User: A loop lysine of the DUF38 domain-containing protein from Caenorhabditis nigoni sits between the two chains of my antibody Fv. What surrounds it?

Target: MTPPTLFHLAAKSLAQGIHKEKIPFDFKLDTKSSNAVVRELLELNTNNIKKLKTHKNQLSTLTELDLRKCQIDEEGVLNLKHFKLHSLEFGHLWLGTTTKFSK

Starting Fv: VH: EVQLVESGGGLVQPGGSLRLSCAASGFTYGNDNSHWVRQAPGKGLEWVASIDAYFNIPSYADSVKGRFTISADTSKNTAYLQMNSLRAEDTAVYYCARDLPYDYDSGEVYDLFYFDYWGQGTLVTVSS VL: DIQMTQSPSSLSASVGDRVTITCRASQSIDDELAWYQQKPGKAPKLLIYSASTLQSGVPSRFSGSRSGTDFTLTISSLQPEDFATYYCQQDDRLPWTFGQGTKVEIK

Backbone model:
Amino acid sequence: MTPPTLFHLAAKSLAQGIHKEKIPFDFKLDTKSSNAVVRELLELNTNNIKKLKTHKNQLSTLTELDLRKCQIDEEGVLNLKHFKLHSLEFGHLWLGTTTKFSK
Amino acid sequence: EVQLVESGGGLVQPGGSLRLSCAASGFTYGNDNSHWVRQAPGKGLEWVASIDAYFNIPSYADSVKGRFTISADTSKNTAYLQMNSLRAEDTAVYYCARDLPYDYDSGEVYDLFYFDYWGQGTLVTVSS
Amino acid sequence: DIQMTQSPSSLSASVGDRVTITCRASQSIDDELAWYQQKPGKAPKLLIYSASTLQSGVPSRFSGSRSGTDFTLTISSLQPEDFATYYCQQDDRLPWTFGQGTKVEIK
Repeated sequence: MTPPTLFHLAAKSLAQGIHKEKIPFDFKLDTKSSNAVVRELLELNTNNIKKLKTHKNQLSTLTELDLRKCQIDEEGVLNLKHFKLHSLEFGHLWLGTTTKFSK
Repeated sequence: EVQLVESGGGLVQPGGSLRLSCAASGFTYGNDNSHWVRQAPGKGLEWVASIDAYFNIPSYADSVKGRFTISADTSKNTAYLQMNSLRAEDTAVYYCARDLPYDYDSGEVYDLFYFDYWGQGTLVTVSS
Repeated sequence: DIQMTQSPSSLSASVGDRVTITCRASQSIDDELAWYQQKPGKAPKLLIYSASTLQSGVPSRFSGSRSGTDFTLTISSLQPEDFATYYCQQDDRLPWTFGQGTKVEIK
């Protein structure tokens, strides 16, 4: 197995610090970092999806989101409209919603 | 072998400035976080500032916010503490320290903010 | 801010004694506590992290434990090289705070 990139390890460490609330998430991330940190946050715990609403300004550059392992309700779907996503994947929508999305 | 060497301490008048350096060997700053912890003469330890060298995310104790700036230069394997508007209560030995957030070879990510390596300190005296 | 209160402030002990030092957090910090040893004129040295995990190279006579917000550093049989000042430090949340220290002196 090839070692992960330094960027990947740094993003994983930052996500862990944010998840454990050791690092206040009050700074903006660029697109590459937003996508990586959110991926790692959801890998740590799918409930971290709630941080997308709390930290929408810090994550304003987010363009990719994989929710295949998440349970998401109607409120959670509405919170996603704050982002300009070009990649969005679902596994299962709670409440059986058939709401259409641009992707 | 990991070594941290501080420099830049000295005597300065109140309102003055100093820049402390922390040169590291045995690893690169791209793999670790840098910290400054100070100890006033005869007193205990006080955290001052920290920086994530990769994302450049600084944090500061309230007592130094707005006066001190932490930075890192990965090309020189060195962290810095710029201290402005110095006060008598800033008189202390300043230690640089690190935590190692991850192991590049194994891919393991460690817990943060316990300080496993320390330099020997540099004395800053702010004359009254 | 989380205040870390150490007790005692100092103690005198003989080689071979069992020594305990207590650190109390003002709020819950889970296991996010480290212990450091500092000798005069030297930098601190990490002994224990995560309340009870011994740092590599630290003798097994050192141990840490937790009961709620009370944390204990134990030296099971004090050696001559253990006379130093000991600090606890919480790493749960900013700002990172230290206890005021406990000086262990030879009797």

Reply: All structures and binding effects here are computed, not measured. Numbering runs sequentially along each chain, and binder residues are marked VH or VL.

That lysine, target K22, forms salt bridges with VH D111, VL E32 and VL D91, and lies against VH F113 and VL W96. Nearby, VH Y54, F55, Y102 and Y104 cover the target's helix from L6 to L14.

User: Give a verdict on VH F55→R, Y104→H and D111→H together: tighter, looser or the same?

Reply: Much looser, by prediction. VH F55 covered target A10, A11 and L14, VH Y104 met target T5, L6 and L9, and VH D111 paired with target K20 and K22. The variant has no reliable pose. Both nonpolar packing and charge pairing may suffer, but their shares can't be separated.

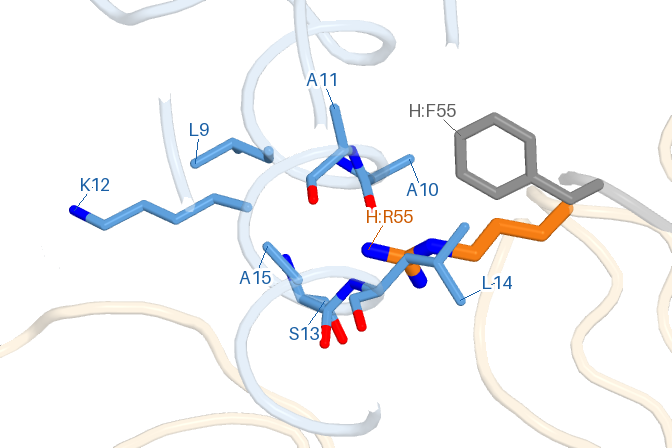
VH F55→R is overlaid on the earlier pose, with the old side chain gray, the new one orange and target residues, including A10, A11 and L14, blue. These views use one predicted model apiece and draw its polar contacts as dashes; the text counts only contacts that most of the models share.

User: Can I order VH D111→S alone without losing binding?

Reply: No, predicted binding drops sharply, and the Fv can't be placed with confidence. Serine is polar but neutral, so the likely cause is losing the salt bridges to target K20 and K22.

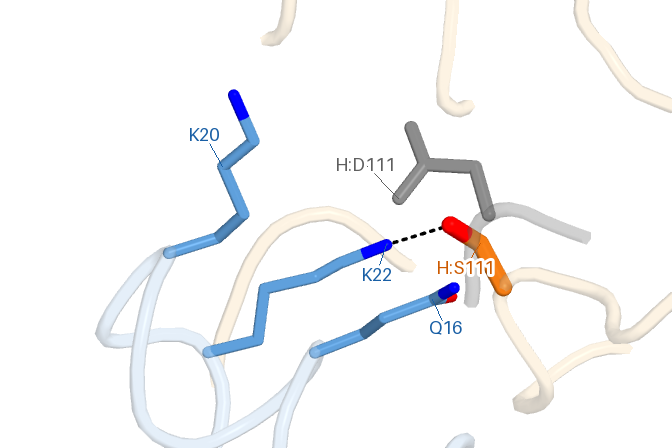
VH D111→S is shown with target Q16, K20 and K22.

User: How's binding affected by VH I57→T, VH D111→L and VL D91→S?

Reply: Very negatively in the prediction, with no dependable pose. VH I57 rested on target L14 and F27, and both aspartates paired with target K22. Removing the VH D111 charge again could be enough, though this step doesn't isolate it.

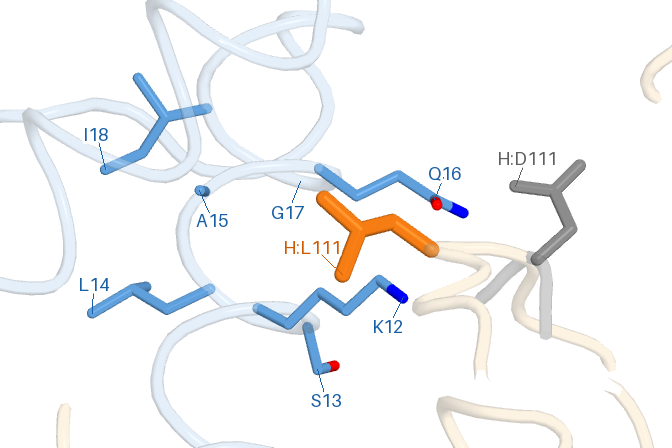
VH D111→L is overlaid on the earlier pose near target S13, Q16 and G17.

User: Tag VL D92→Y: better, worse or tie?

Reply: Better, as modelled, and it becomes the running best. The aspartate only grazed target E21 and K22, and the tyrosine only grazes target K20 and K22. However, neighbouring VL R93 gains a salt bridge to target E21. Removing a negative charge near that glutamate may help the pair form.

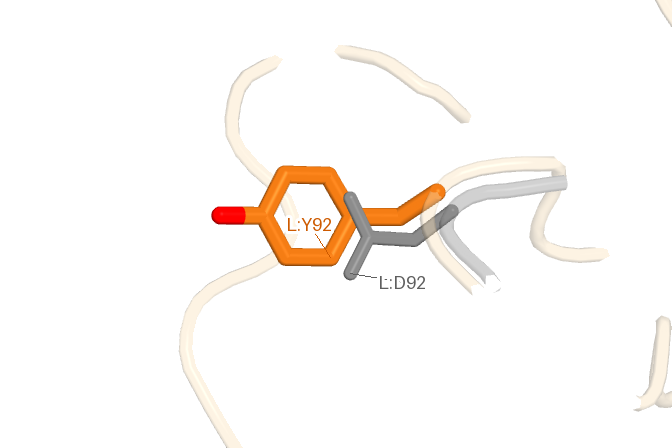
VL D92→Y is shown with no target residue close enough to draw.

User: What's the verdict on VH G30→L, VH D103→L and VL Y92→D?

Reply: Far looser, as computed, with no trustworthy pose. VH G30 had no steady contact, VH D103 skimmed target L9, and the VL mutation undoes the previous gain. Such light contacts don't explain so large a loss.

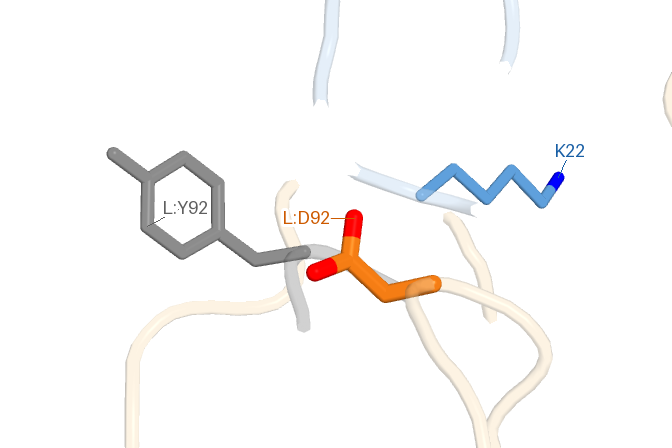
VL Y92→D is shown with target K22.

User: Is it safe to order VH Y29→M, VH Y102→V and VL D91→R?

Reply: No, binding is expected to fall steeply. VH Y29 only brushed target L6, but VH Y102 spanned target L6, L9, A10 and S13, and VL D91 paired with target K22. No clear pose emerges. Valine may leave the helix underpacked, and arginine may repel the lysine.

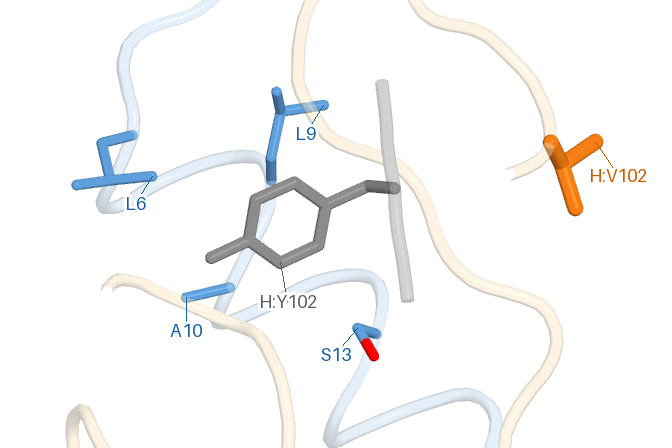
VH Y102→V is overlaid on the earlier pose beside target L6, L9, A10 and S13.

User: What do VH I57→R, VH L112→I and VL E32→V do to binding?

Reply: They weaken it greatly in the model, leaving the pose uncertain. In the running best, VH I57 touches target L14 and F27, VH L112 has a backbone hydrogen bond with target K22, and VL E32 bridges target K20 and K22. Adding charge at a greasy patch and removing it beside the lysines could both hurt.

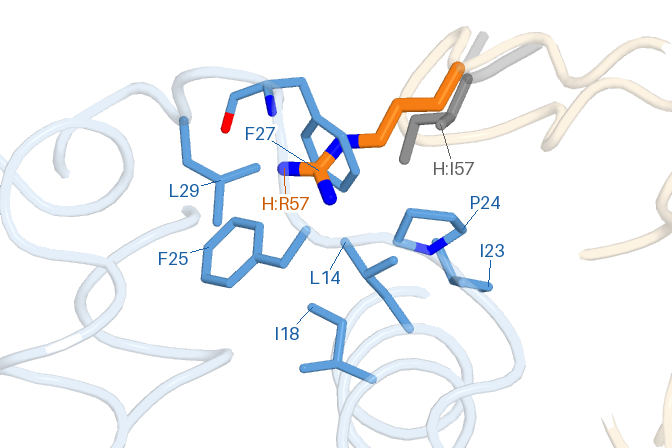
VH I57→R is overlaid on the earlier pose near target L14, I23 and F27.

User: Better, worse or tie for VH Y54→D?

Reply: Far worse, by prediction. The ring lay against target L6, F7 and A10, and the variant finds no convincing pose. A short, charged aspartate probably can't cover that hydrophobic surface, and it is costly to bury.

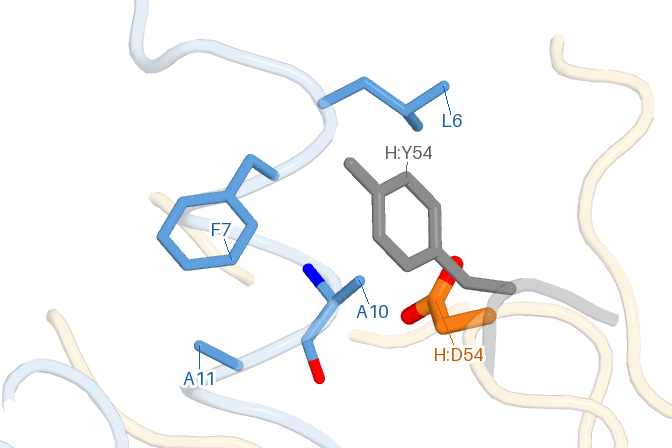
VH Y54→D is overlaid on the earlier pose beside target L6, F7 and A10.

User: Tighter, looser or the same with VH Y29→W, VH V109→F and VL R93→S?

Reply: Much looser, as modelled, with the pose unresolved. VH Y29 brushed target L6, VH V109 sat against target K12 and S13, and VL R93 engaged target E21 and the K20 backbone. The larger rings may crowd the helix, or the arginine may be missed; this step can't tell.

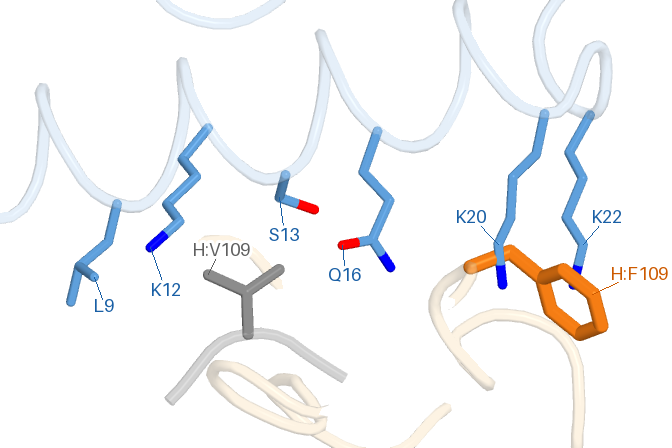
VH V109→F is overlaid on the earlier pose near target K12, S13 and Q16.

User: Can I order VH D52→L, VH V109→I and VL D91→Y without worrying?

Reply: Yes, predicted binding improves, and all three join the running best. VH D52 had no steady contact, whereas leucine reaches target I23, as VH L112 now does too. VH I109 keeps the valine's contacts with target K12 and S13. VL Y91 gives up the salt bridge to target K22 but retains the backbone hydrogen bond. Extra hydrophobic burial is a plausible reason, though no mutation earns the credit alone.

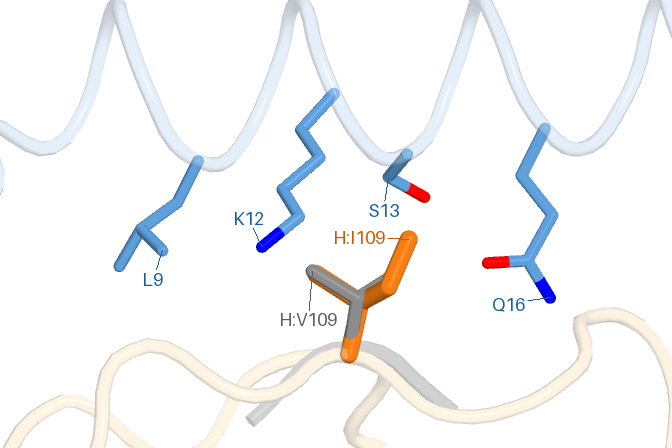
VH V109→I is shown with target L9, K12, S13 and Q16.

User: How's binding affected by VH F113→Y?

Reply: It isn't, really, in the prediction. Either ring lies against target K22, so the hydroxyl seems to add little. VH F55 picks up target F7 without clear benefit, and the running best stays.

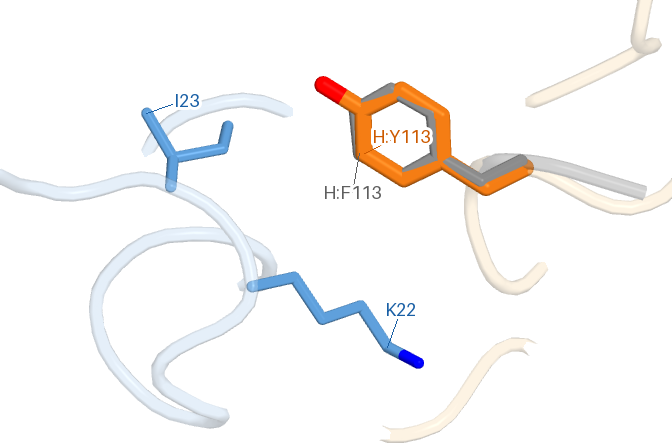
VH F113→Y is shown with target K22 and I23.

User: Which tag fits VH G107→Y?

Reply: A predicted tie, so it isn't kept. Glycine skimmed target P4, L9 and K12, while tyrosine settles against target P4. That contact may be too peripheral to matter.

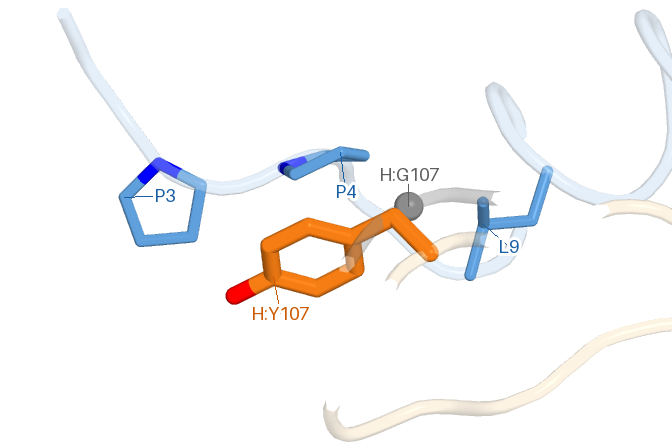
VH G107→Y is shown with target P3, P4 and L9.

User: Your verdict on VH L112→F, VH F113→W and VL Y92→F?

Reply: Looser, as computed. VH F112 adds target G17 and K22 to the leucine's contact with target I23, while the ring at VH 113 shifts from target K22 to I23. VL F92 still grazes target K22 but no longer K20. Two enlarged neighbours may fit this loop less well, although the lost hydroxyl could also contribute.

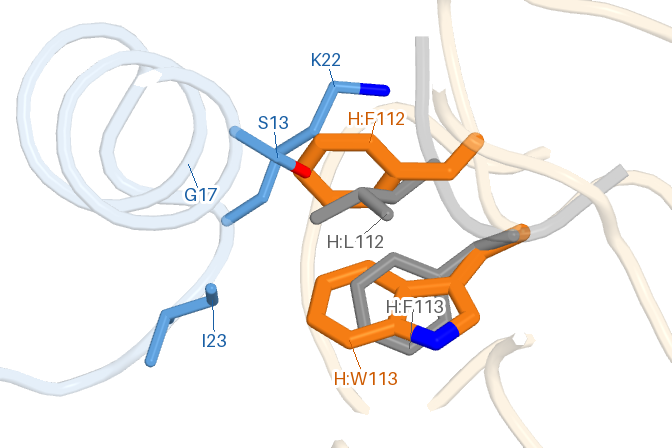
VH L112→F and F113→W are shown with target G17, K22 and I23.

User: Could I order VL R93→K and keep binding?

Reply: Yes, binding is predicted to hold steady, though the running best keeps arginine. That arginine packs and pairs with target E21 and hydrogen-bonds to the target K20 backbone, while lysine makes no steady contact. Those contacts therefore look dispensable, which weakens the salt-bridge explanation for VL D92→Y.

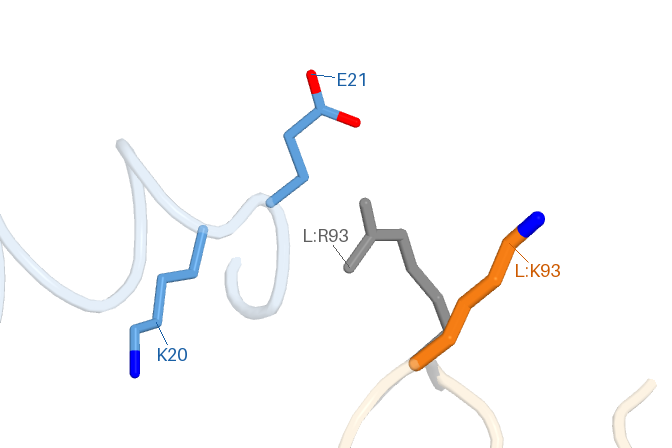
VL R93→K is shown with target K20 and E21.

User: How does binding respond to VH F55→V?

Reply: Very negatively, by prediction. Phenylalanine covered target A10, A11 and L14, whereas valine scarcely reaches target L14 and L29. VH Y54 also loses target L6, and VH I57 loses target L14. A new hydrogen bond from VH Y54 to target S33 and contact between VH Y104 and target T5 don't compensate. The ring probably seats its whole loop on the helix.

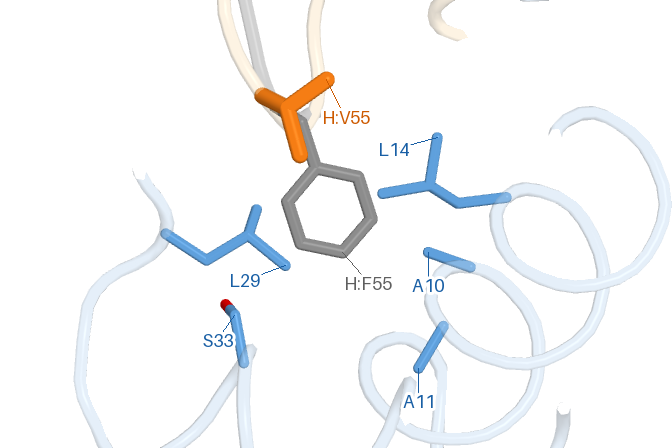
VH F55→V is shown with target A10, A11, L14, L29 and S33.

User: Which design comes out best overall?

Reply: The one carrying VH D52→L, VH V109→I, VL D91→Y and VL D92→Y. It is predicted to bind far better than the start, with a confidently modelled interface.

Final Fv: VH: EVQLVESGGGLVQPGGSLRLSCAASGFTYGNDNSHWVRQAPGKGLEWVASILAYFNIPSYADSVKGRFTISADTSKNTAYLQMNSLRAEDTAVYYCARDLPYDYDSGEIYDLFYFDYWGQGTLVTVSS VL: DIQMTQSPSSLSASVGDRVTITCRASQSIDDELAWYQQKPGKAPKLLIYSASTLQSGVPSRFSGSRSGTDFTLTISSLQPEDFATYYCQQYYRLPWTFGQGTKVEIK

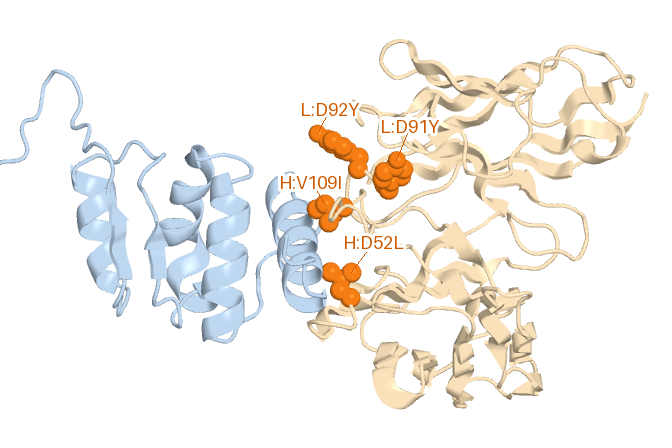
The whole final complex has the target in pale blue, the binder in pale orange and the side chains that differ from the start as orange spheres.

User: What does this target want from a binder?

Reply: The predictions favor aromatic cover on the helix and negative charge beside target K20 and K22. Single mutations make the clearest case for rings at VH Y54 and F55 and an acid at VH D111. The ring at VH Y102, hydrophobic VH I57 and acidic VL E32 fit that picture, but change only alongside other mutations.

The predictions also favor tyrosine over aspartate at VL 92 and, as a group, aliphatic VH L52 and I109 with VL Y91. Phenylalanine or tyrosine serves at VH 113, and arginine or lysine at VL 93. They argue against neutralizing VH D111, against small or charged replacements for the rings on the helix and, less certainly, against enlarging VH L112 and F113 together.